Side-chain replacements in a minibinder against an SH3b domain-containing protein

The target is an SH3b domain-containing protein: MISELMLKNFRKSSINFKTKIKLNLREKPDINSLKLKSIPEGKIVKLKCVDGIWAEVESNYDKGWLLYKYLERLSNAKNNSNDTIKNRKKNYIGNIRTNGLSLELRNDRTLESKVITTIPDGFKVEVCYSVGKWARVNINKNEKRYSGYVYNQYIEEHLSL

The starting minibinder is: NNDEEMQRALDLDMLNQNFQLLLAAEKEYAFMLKNPDKVSAKKIKEAGELTDEVRRKVKAQTVILRLYIVYDPKRIRYFLKEDYHQ

Predicted starting complex, target first:
Amino acid sequence: MISELMLKNFRKSSINFKTKIKLNLREKPDINSLKLKSIPEGKIVKLKCVDGIWAEVESNYDKGWLLYKYLERLSNAKNNSNDTIKNRKKNYIGNIRTNGLSLELRNDRTLESKVITTIPDGFKVEVCYSVGKWARVNINKNEKRYSGYVYNQYIEEHLSL
Amino acid sequence: NNDEEMQRALDLDMLNQNFQLLLAAEKEYAFMLKNPDKVSAKKIKEAGELTDEVRRKVKAQTVILRLYIVYDPKRIRYFLKEDYHQ
């Protein structure tokens, strides 16, 4: 079922590039197709589609095809969107809080991914980053270092220097 | 490279959200096409246009991430382009 939230998130999602050089905006993904205009270096464009070496882009009222190799991917983290992603300058230390249960450390951000190992309640973890409900963490267990993903809700931040 | 890992995680999250929309849109559009007497021609056209728009964005996202999407009835799976073959 399509929800209003799914549509809202879709409309807000964007893949933005900056032109690395002055480029010819083409009508078709073909070097021999009609040149619609020149796009200056440093122009921000929104990606619509990709076909081989060509990217279909949109900027204001301009729509057409540019050579993909001359586009620089812009980070979504720098955009002034409502997507809140906490990025810390350095890793921080937390403790696992599961009310006595062991927590599964997974190799990917899904409950269907492989369990690398388990983490006892209260264990110290180094948190690298968090996105959505997942955190990328490092642990030391039995003198061996493991890295993987756990749910953020199970991490209590330890604010010590 | 925590910054690169974070950006990739954000991109995958966005792709996953849009891919869920694509699956829902394809299902609804297919239903309308099988039941044209139950849905106005305008609604069928709008559903097709939405489905096409979402599919194009999902395809672009997979290219940027160097991924293929493989339908799995229990989960969505992603493969690196270099590892995928038929």

All structures and binding outcomes here are computed predictions, and none has been measured experimentally.

Round 1. With the starting design as the baseline, p.Ala9Gly leaves the modelled interaction about as strong as before. Ala9, in the binder's first helix, rests against target Val131 and makes a backbone hydrogen bond to target Arg109. Glycine keeps neither contact and the binder shifts, so these contacts appear dispensable. The replacement is not kept.

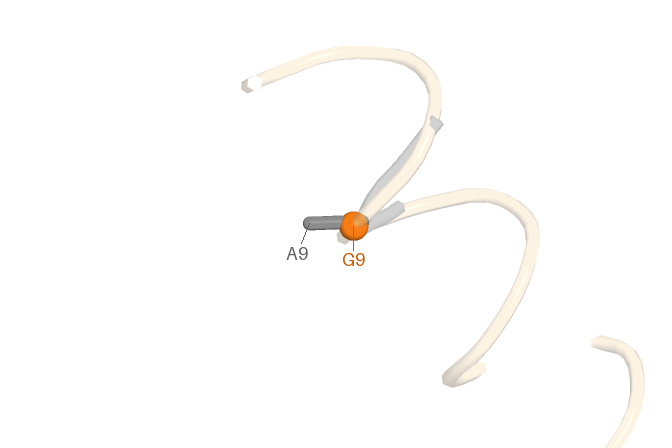
The p.Ala9Gly site, with the old binder overlaid on the new pose, the old residue gray and the new orange; target residues, blue in other close-ups, are too distant to appear. Throughout, dashed lines are the polar contacts of just the one model drawn; only those that persist from model to model count as bonds in the text.

Round 2. The predicted effect of p.Gln7Met/p.Glu53Phe is negative, and the baseline stays. Methionine still lies against target Ser75 but loses glutamine's hydrogen bonds to that residue and the Asn76 backbone. In the second helix, Phe53 retains contact with target Phe10 but gives up the salt bridge to Arg11. Either loss of polar pairing could be responsible.

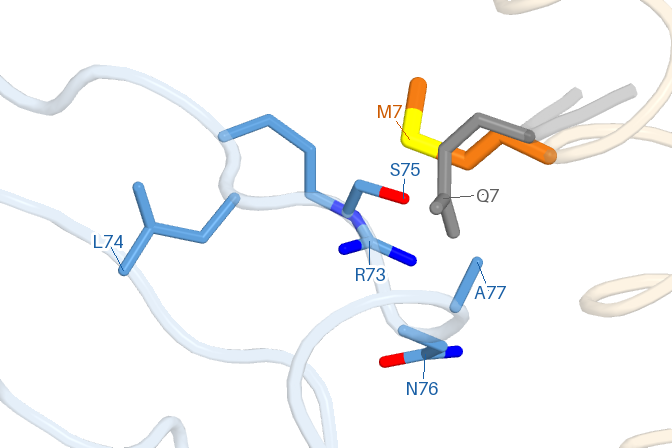
Replacement p.Gln7Met beside target residues Arg73 to Ala77.

Round 3. With p.Leu10Lys, the modelled interaction gets much weaker, and the variant is dropped. Leu10, in the first helix, sits against target Ile85, whereas the lysine variant cannot be placed reliably on the target. A charged side chain probably suits this hydrophobic contact poorly.

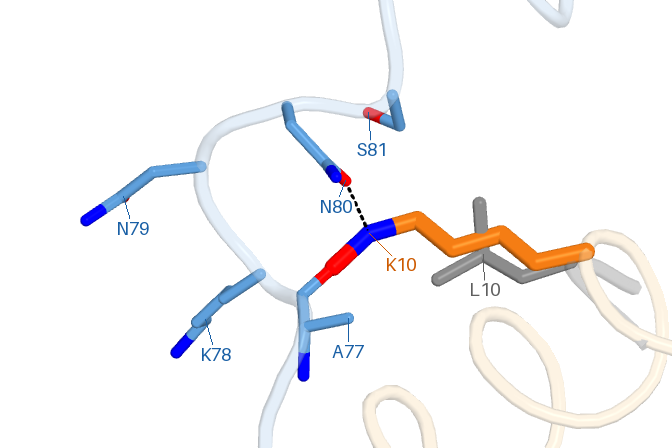
Replacement p.Leu10Lys near target Ala77 to Ser81, with the old binder overlaid on the new pose.

Round 4. The pair p.Glu5Asp/p.Met14Ile is expected to hurt greatly and is set aside. In the baseline, these first-helix residues touch target Tyr129 and Ser13, respectively. Aspartate shortens one side chain and isoleucine branches the other near the backbone, but without a dependable pose, neither can be singled out.

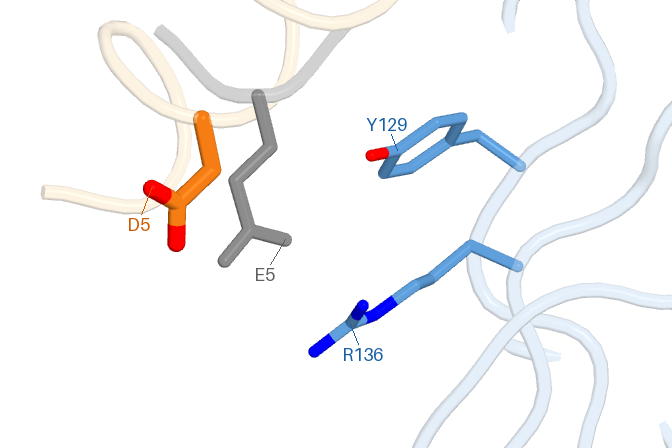
Replacement p.Glu5Asp with target Tyr129 and Arg136.

Round 5. For p.Leu12Tyr, the predicted effect is neutral, so the baseline stands. Binder Leu12 only grazes target Arg109, and tyrosine finds no lasting partner. This first-helix position seems too peripheral for a larger ring to matter.

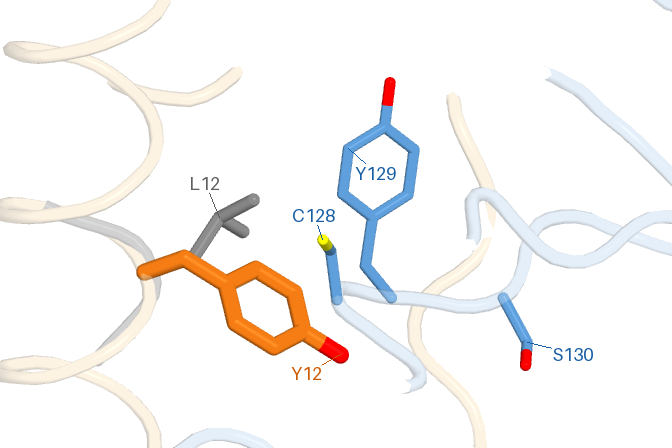
Replacement p.Leu12Tyr near target Cys128, Tyr129 and Ser130, with the old binder superimposed on the new pose.

Round 6. Introducing p.Asn2Asp/p.Glu5Met makes little difference to predicted binding, and neither replacement is retained. Binder Asn2 loses a marginal contact with target Asn91, and position 5 leaves target Tyr129. As the pose moves, binder Met14 and Ala60 reach target Ile15 and Val50, respectively, perhaps offsetting the losses.

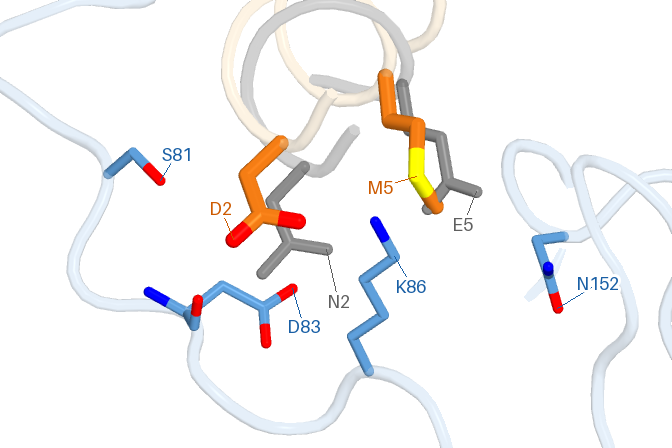
Replacements p.Asn2Asp/p.Glu5Met with target Ser81, Asp83, Lys86 and Asn152, the old binder overlaid on the new pose.

Round 7. The replacement p.Arg56Val is expected neither to help nor to hurt, leaving the baseline in place. Arg56, in the second helix, brushes target Lys48 and Cys49. Valine settles against Cys49, but binder Ala60 loses its own contact there, which suggests an even trade.

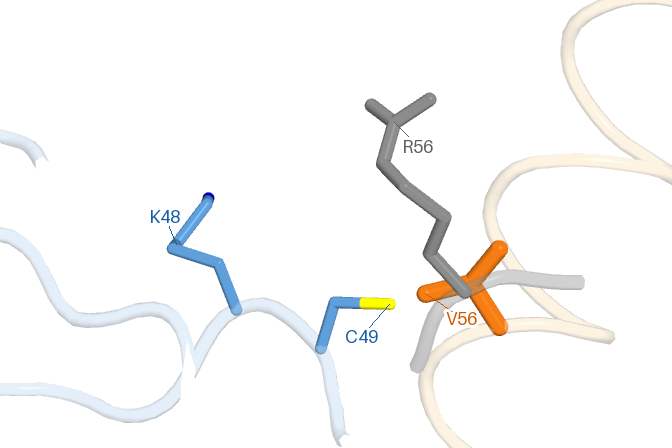
Replacement p.Arg56Val beside target Lys48 and Cys49.

Round 8. With p.Val63Phe/p.Ile64Val, the modelled interaction gets stronger, and this variant becomes the baseline. In the second helix, Phe63 preserves the contact with target Val50 and also reaches Tyr68. The smaller Val64 keeps target Phe17 but exchanges Ile15 and Leu47 for Arg73 as the pose adjusts. Added aromatic packing is a plausible explanation, although the two replacements are not tested separately.

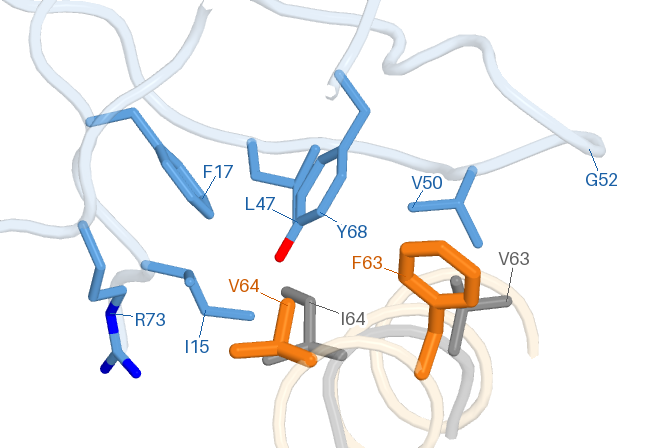
Replacements p.Val63Phe/p.Ile64Val among target Ile15, Phe17, Leu47, Val50, Tyr68 and Arg73.

Round 9. The combination p.Ala9Trp/p.Leu21Val/p.Ala60Val has a strongly negative predicted effect and is discarded. In the baseline, binder Ala9 has no stable partner, Leu21 nestles among target Ile2, Met6, Leu7 and Phe10, and binder Ala60 fits against target Leu47 and Cys49. The variant has no trustworthy pose. Valine may be too short at 21 or too bulky at 60, and the tryptophan could also contribute.

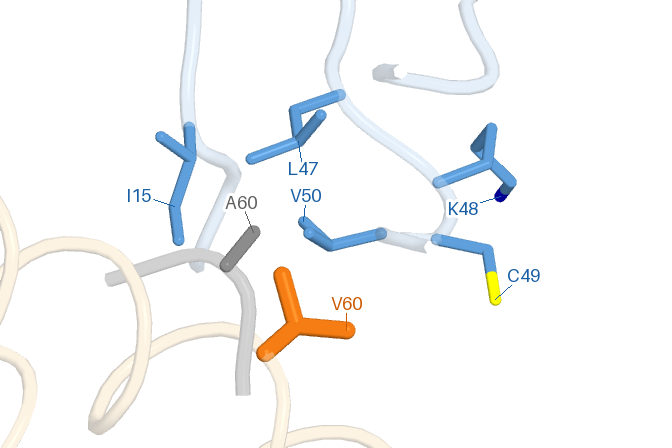
Replacement p.Ala60Val with target Ile15 and Leu47 to Val50.

Round 10. Making p.Leu50Tyr weakens the modelled interaction sharply, so leucine stays. From the second helix, Leu50 meets target Leu7, while the tyrosine variant's placement is uncertain. A larger ring with a polar hydroxyl probably fits badly into this leucine-to-leucine contact.

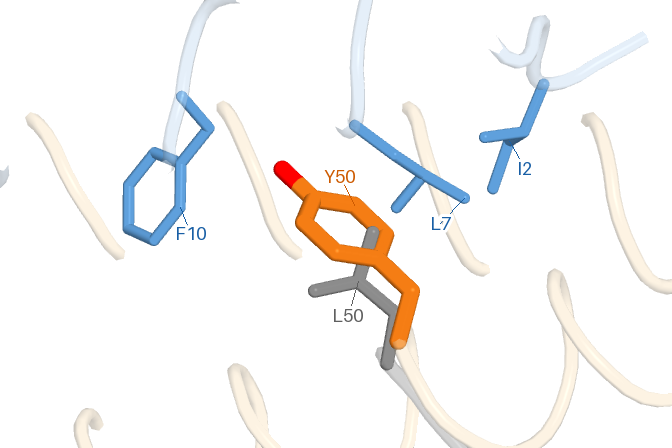
Replacement p.Leu50Tyr near target Ile2, Leu7 and Phe10, with the old binder overlaid on the new pose.

Round 11. Together, p.Met6Asp/p.Asp11Glu/p.Arg77Lys are expected to hurt and are not adopted. Binder position 6 has no persistent contact before or after, and Glu11 preserves the salt bridge to target Arg73. Lys77, on a binder strand, loses arginine's contact with target Glu112. That loss or the accompanying shift in pose may matter, but the contacts do not settle the cause.

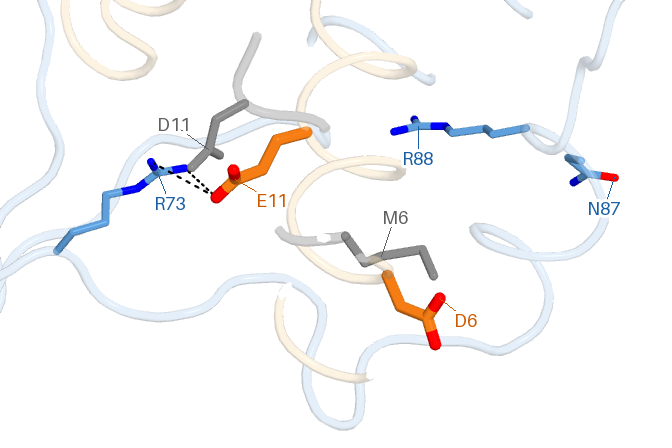
Replacements p.Met6Asp/p.Asp11Glu with target Arg73, Asn87 and Arg88.

Round 12. Under p.Glu5Asp/p.Gln20His/p.Phe63Met, the modelled interaction gets far weaker, and the baseline holds. Asp5 picks up only glancing contacts, while position 20 moves from skimming target Met6 to lying against Asn99. Met63 retains target Val50 but loses Tyr68, and binder Arg56 and Val64 lose target Cys49 and Arg73, respectively. This fits a useful role for the ring at 63 without isolating it.

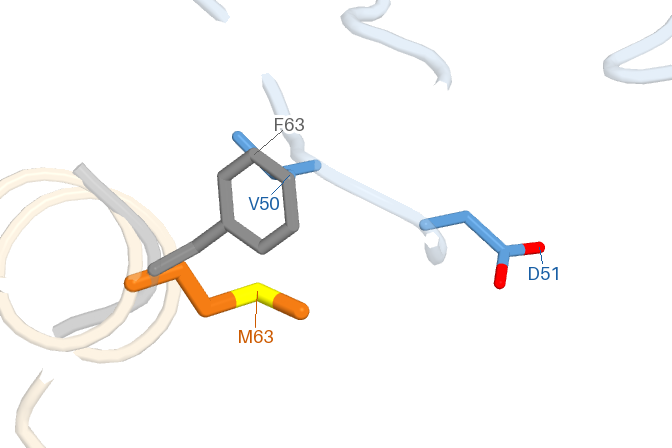
Replacement p.Phe63Met near target Val50 and Asp51, with the old binder superimposed on the new pose.

Round 13. The predicted effect of p.Gln7Phe/p.Leu10Asp/p.Arg77Lys is negative, and none is carried forward. Phe7 touches target Ser75 but lacks glutamine's hydrogen bonds to it and to the Asn76 and Ala77 backbone. Asp10 loses target Ala77, and Lys77 again loses target Glu112. Read alongside rounds 2 and 3, this suggests a preference for hydrogen bonding at 7 and a nonpolar residue at 10.

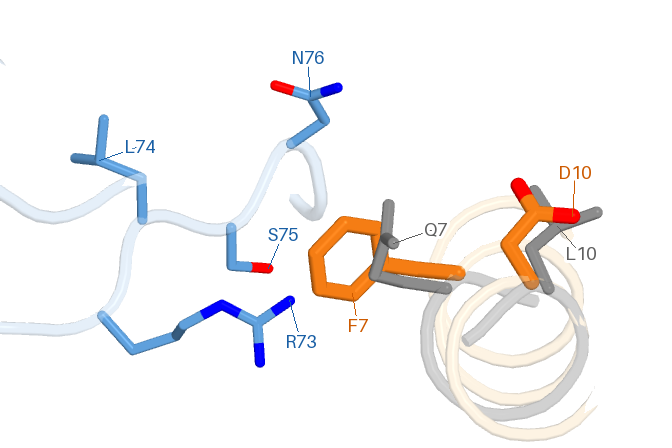
Replacements p.Gln7Phe/p.Leu10Asp near target Arg73 to Asn76, with the old binder overlaid on the new pose.

Round 14. The replacement p.Phe79Arg is expected to help and joins the baseline. Phe79, on a binder strand, lies against target Glu112, whereas arginine only just reaches target Asp108. A positive charge may suit these acidic surroundings. The benefit could also be indirect: in the shifted pose, binder Asn2 hydrogen-bonds to target Asn91 and binder Met6 meets target Tyr129, although binder Val64 leaves target Arg73.

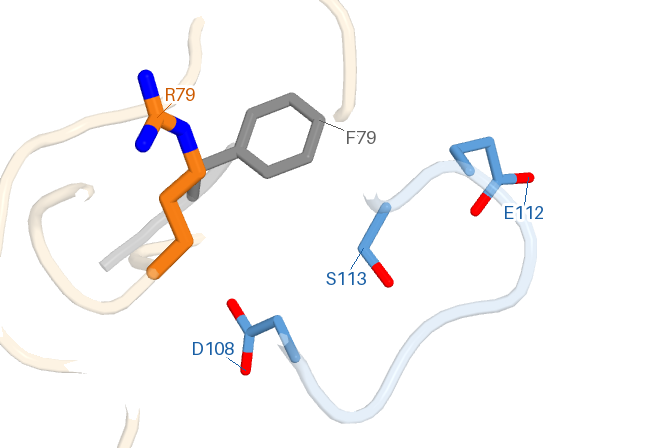
Replacement p.Phe79Arg with target Asp108, Glu112 and Ser113.

Round 15. For p.Asp11Tyr/p.Asn18His/p.Lys59Tyr, the predicted effect is large and negative, so the baseline is unchanged. Binder Asp11 normally forms a salt bridge with target Arg73, and binder Asn18 touches target Phe10 while hydrogen-bonding to Ser13. Binder Lys59 scarcely reaches target Val50. No reliable pose emerges, but lost charge at 11 or crowding at 18 could explain the result.

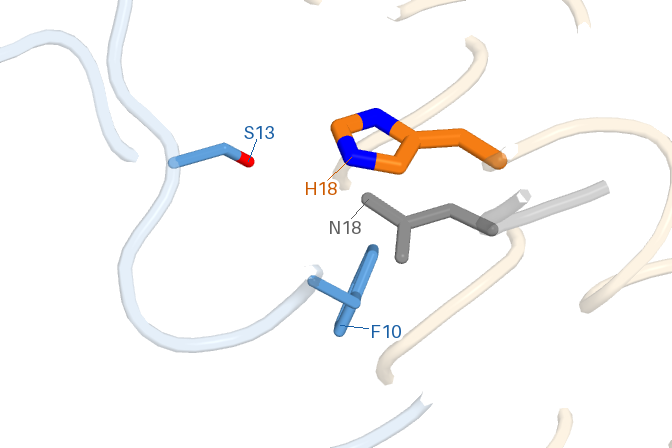
Replacement p.Asn18His beside target Phe10 and Ser13.

Round 16. With p.Glu53Ser/p.Lys57Phe/p.Leu80Phe, the modelled interaction gets stronger, and all three are kept. Ser53 stays on target Phe10 without the salt bridge to Arg11. Phe57 trades lysine's hydrogen bonds to target Phe10 and Ser13 for packing across Phe10, Ser13, Ser14 and Ile15, while position 80 loses a faint contact with target Asp108. The pose moves, pairing binder Arg56 with target Glu56 and bringing binder Val64 onto target Ile15 and Arg73, as contacts with target Asn91 and Tyr129 lapse. Broader packing may outweigh the lost polar bonds, but no single replacement can be credited.

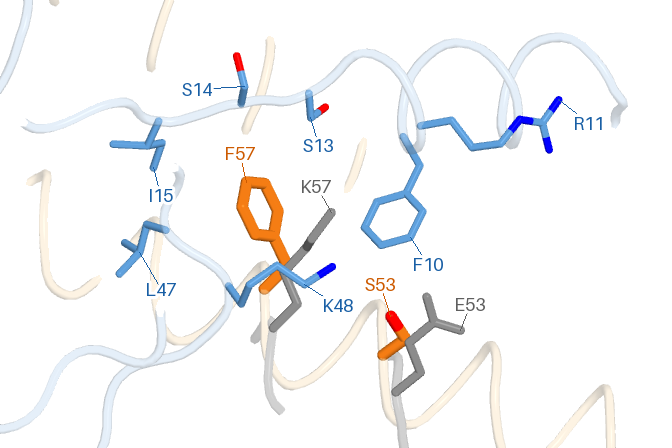
Replacements p.Glu53Ser/p.Lys57Phe among target Phe10, Arg11, Ser13, Ser14 and Ile15.

The best design in the series carries p.Glu53Ser/p.Lys57Phe/p.Val63Phe/p.Ile64Val/p.Phe79Arg/p.Leu80Phe. Its interface is confidently modelled, and its predicted interaction is far stronger than that of the starting design.

Its sequence is: NNDEEMQRALDLDMLNQNFQLLLAAEKEYAFMLKNPDKVSAKKIKEAGELTDSVRRFVKAQTFVLRLYIVYDPKRIRYRFKEDYHQ

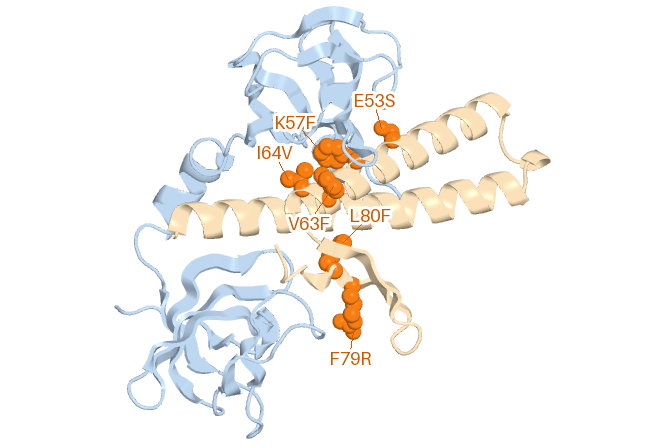
The whole final complex, with the target pale blue, the binder pale orange and side chains that differ from the start shown as orange spheres.

Against this target, the predictions favor a largely hydrophobic face spanning two binder helices. Leu21, Leu50 and Val54 together cover the patch of target Ile2, Met6, Leu7 and Phe10. Aromatic rings at binder positions 57 and 63 reach target Phe10 and Ile15, and Val50 and Tyr68, respectively, with compact Ala60 and Val64 alongside. Support for both rings comes from combined replacements.

Around this face, the favored designs keep a nonpolar Leu10 and specific polar partners: binder Gln7 for target Ser75 and the nearby backbone, acidic Asp11 for target Arg73, and Asn18 for target Ser13. Arginine is preferred to phenylalanine at binder position 79. The clearest replacements to avoid are lysine at 10 and tyrosine at 50, each predicted to hurt greatly on its own. Shortening Leu21 or disturbing the polar pairs at 7, 11 and 18 also looks unfavorable, though those changes are seen only in combination with others.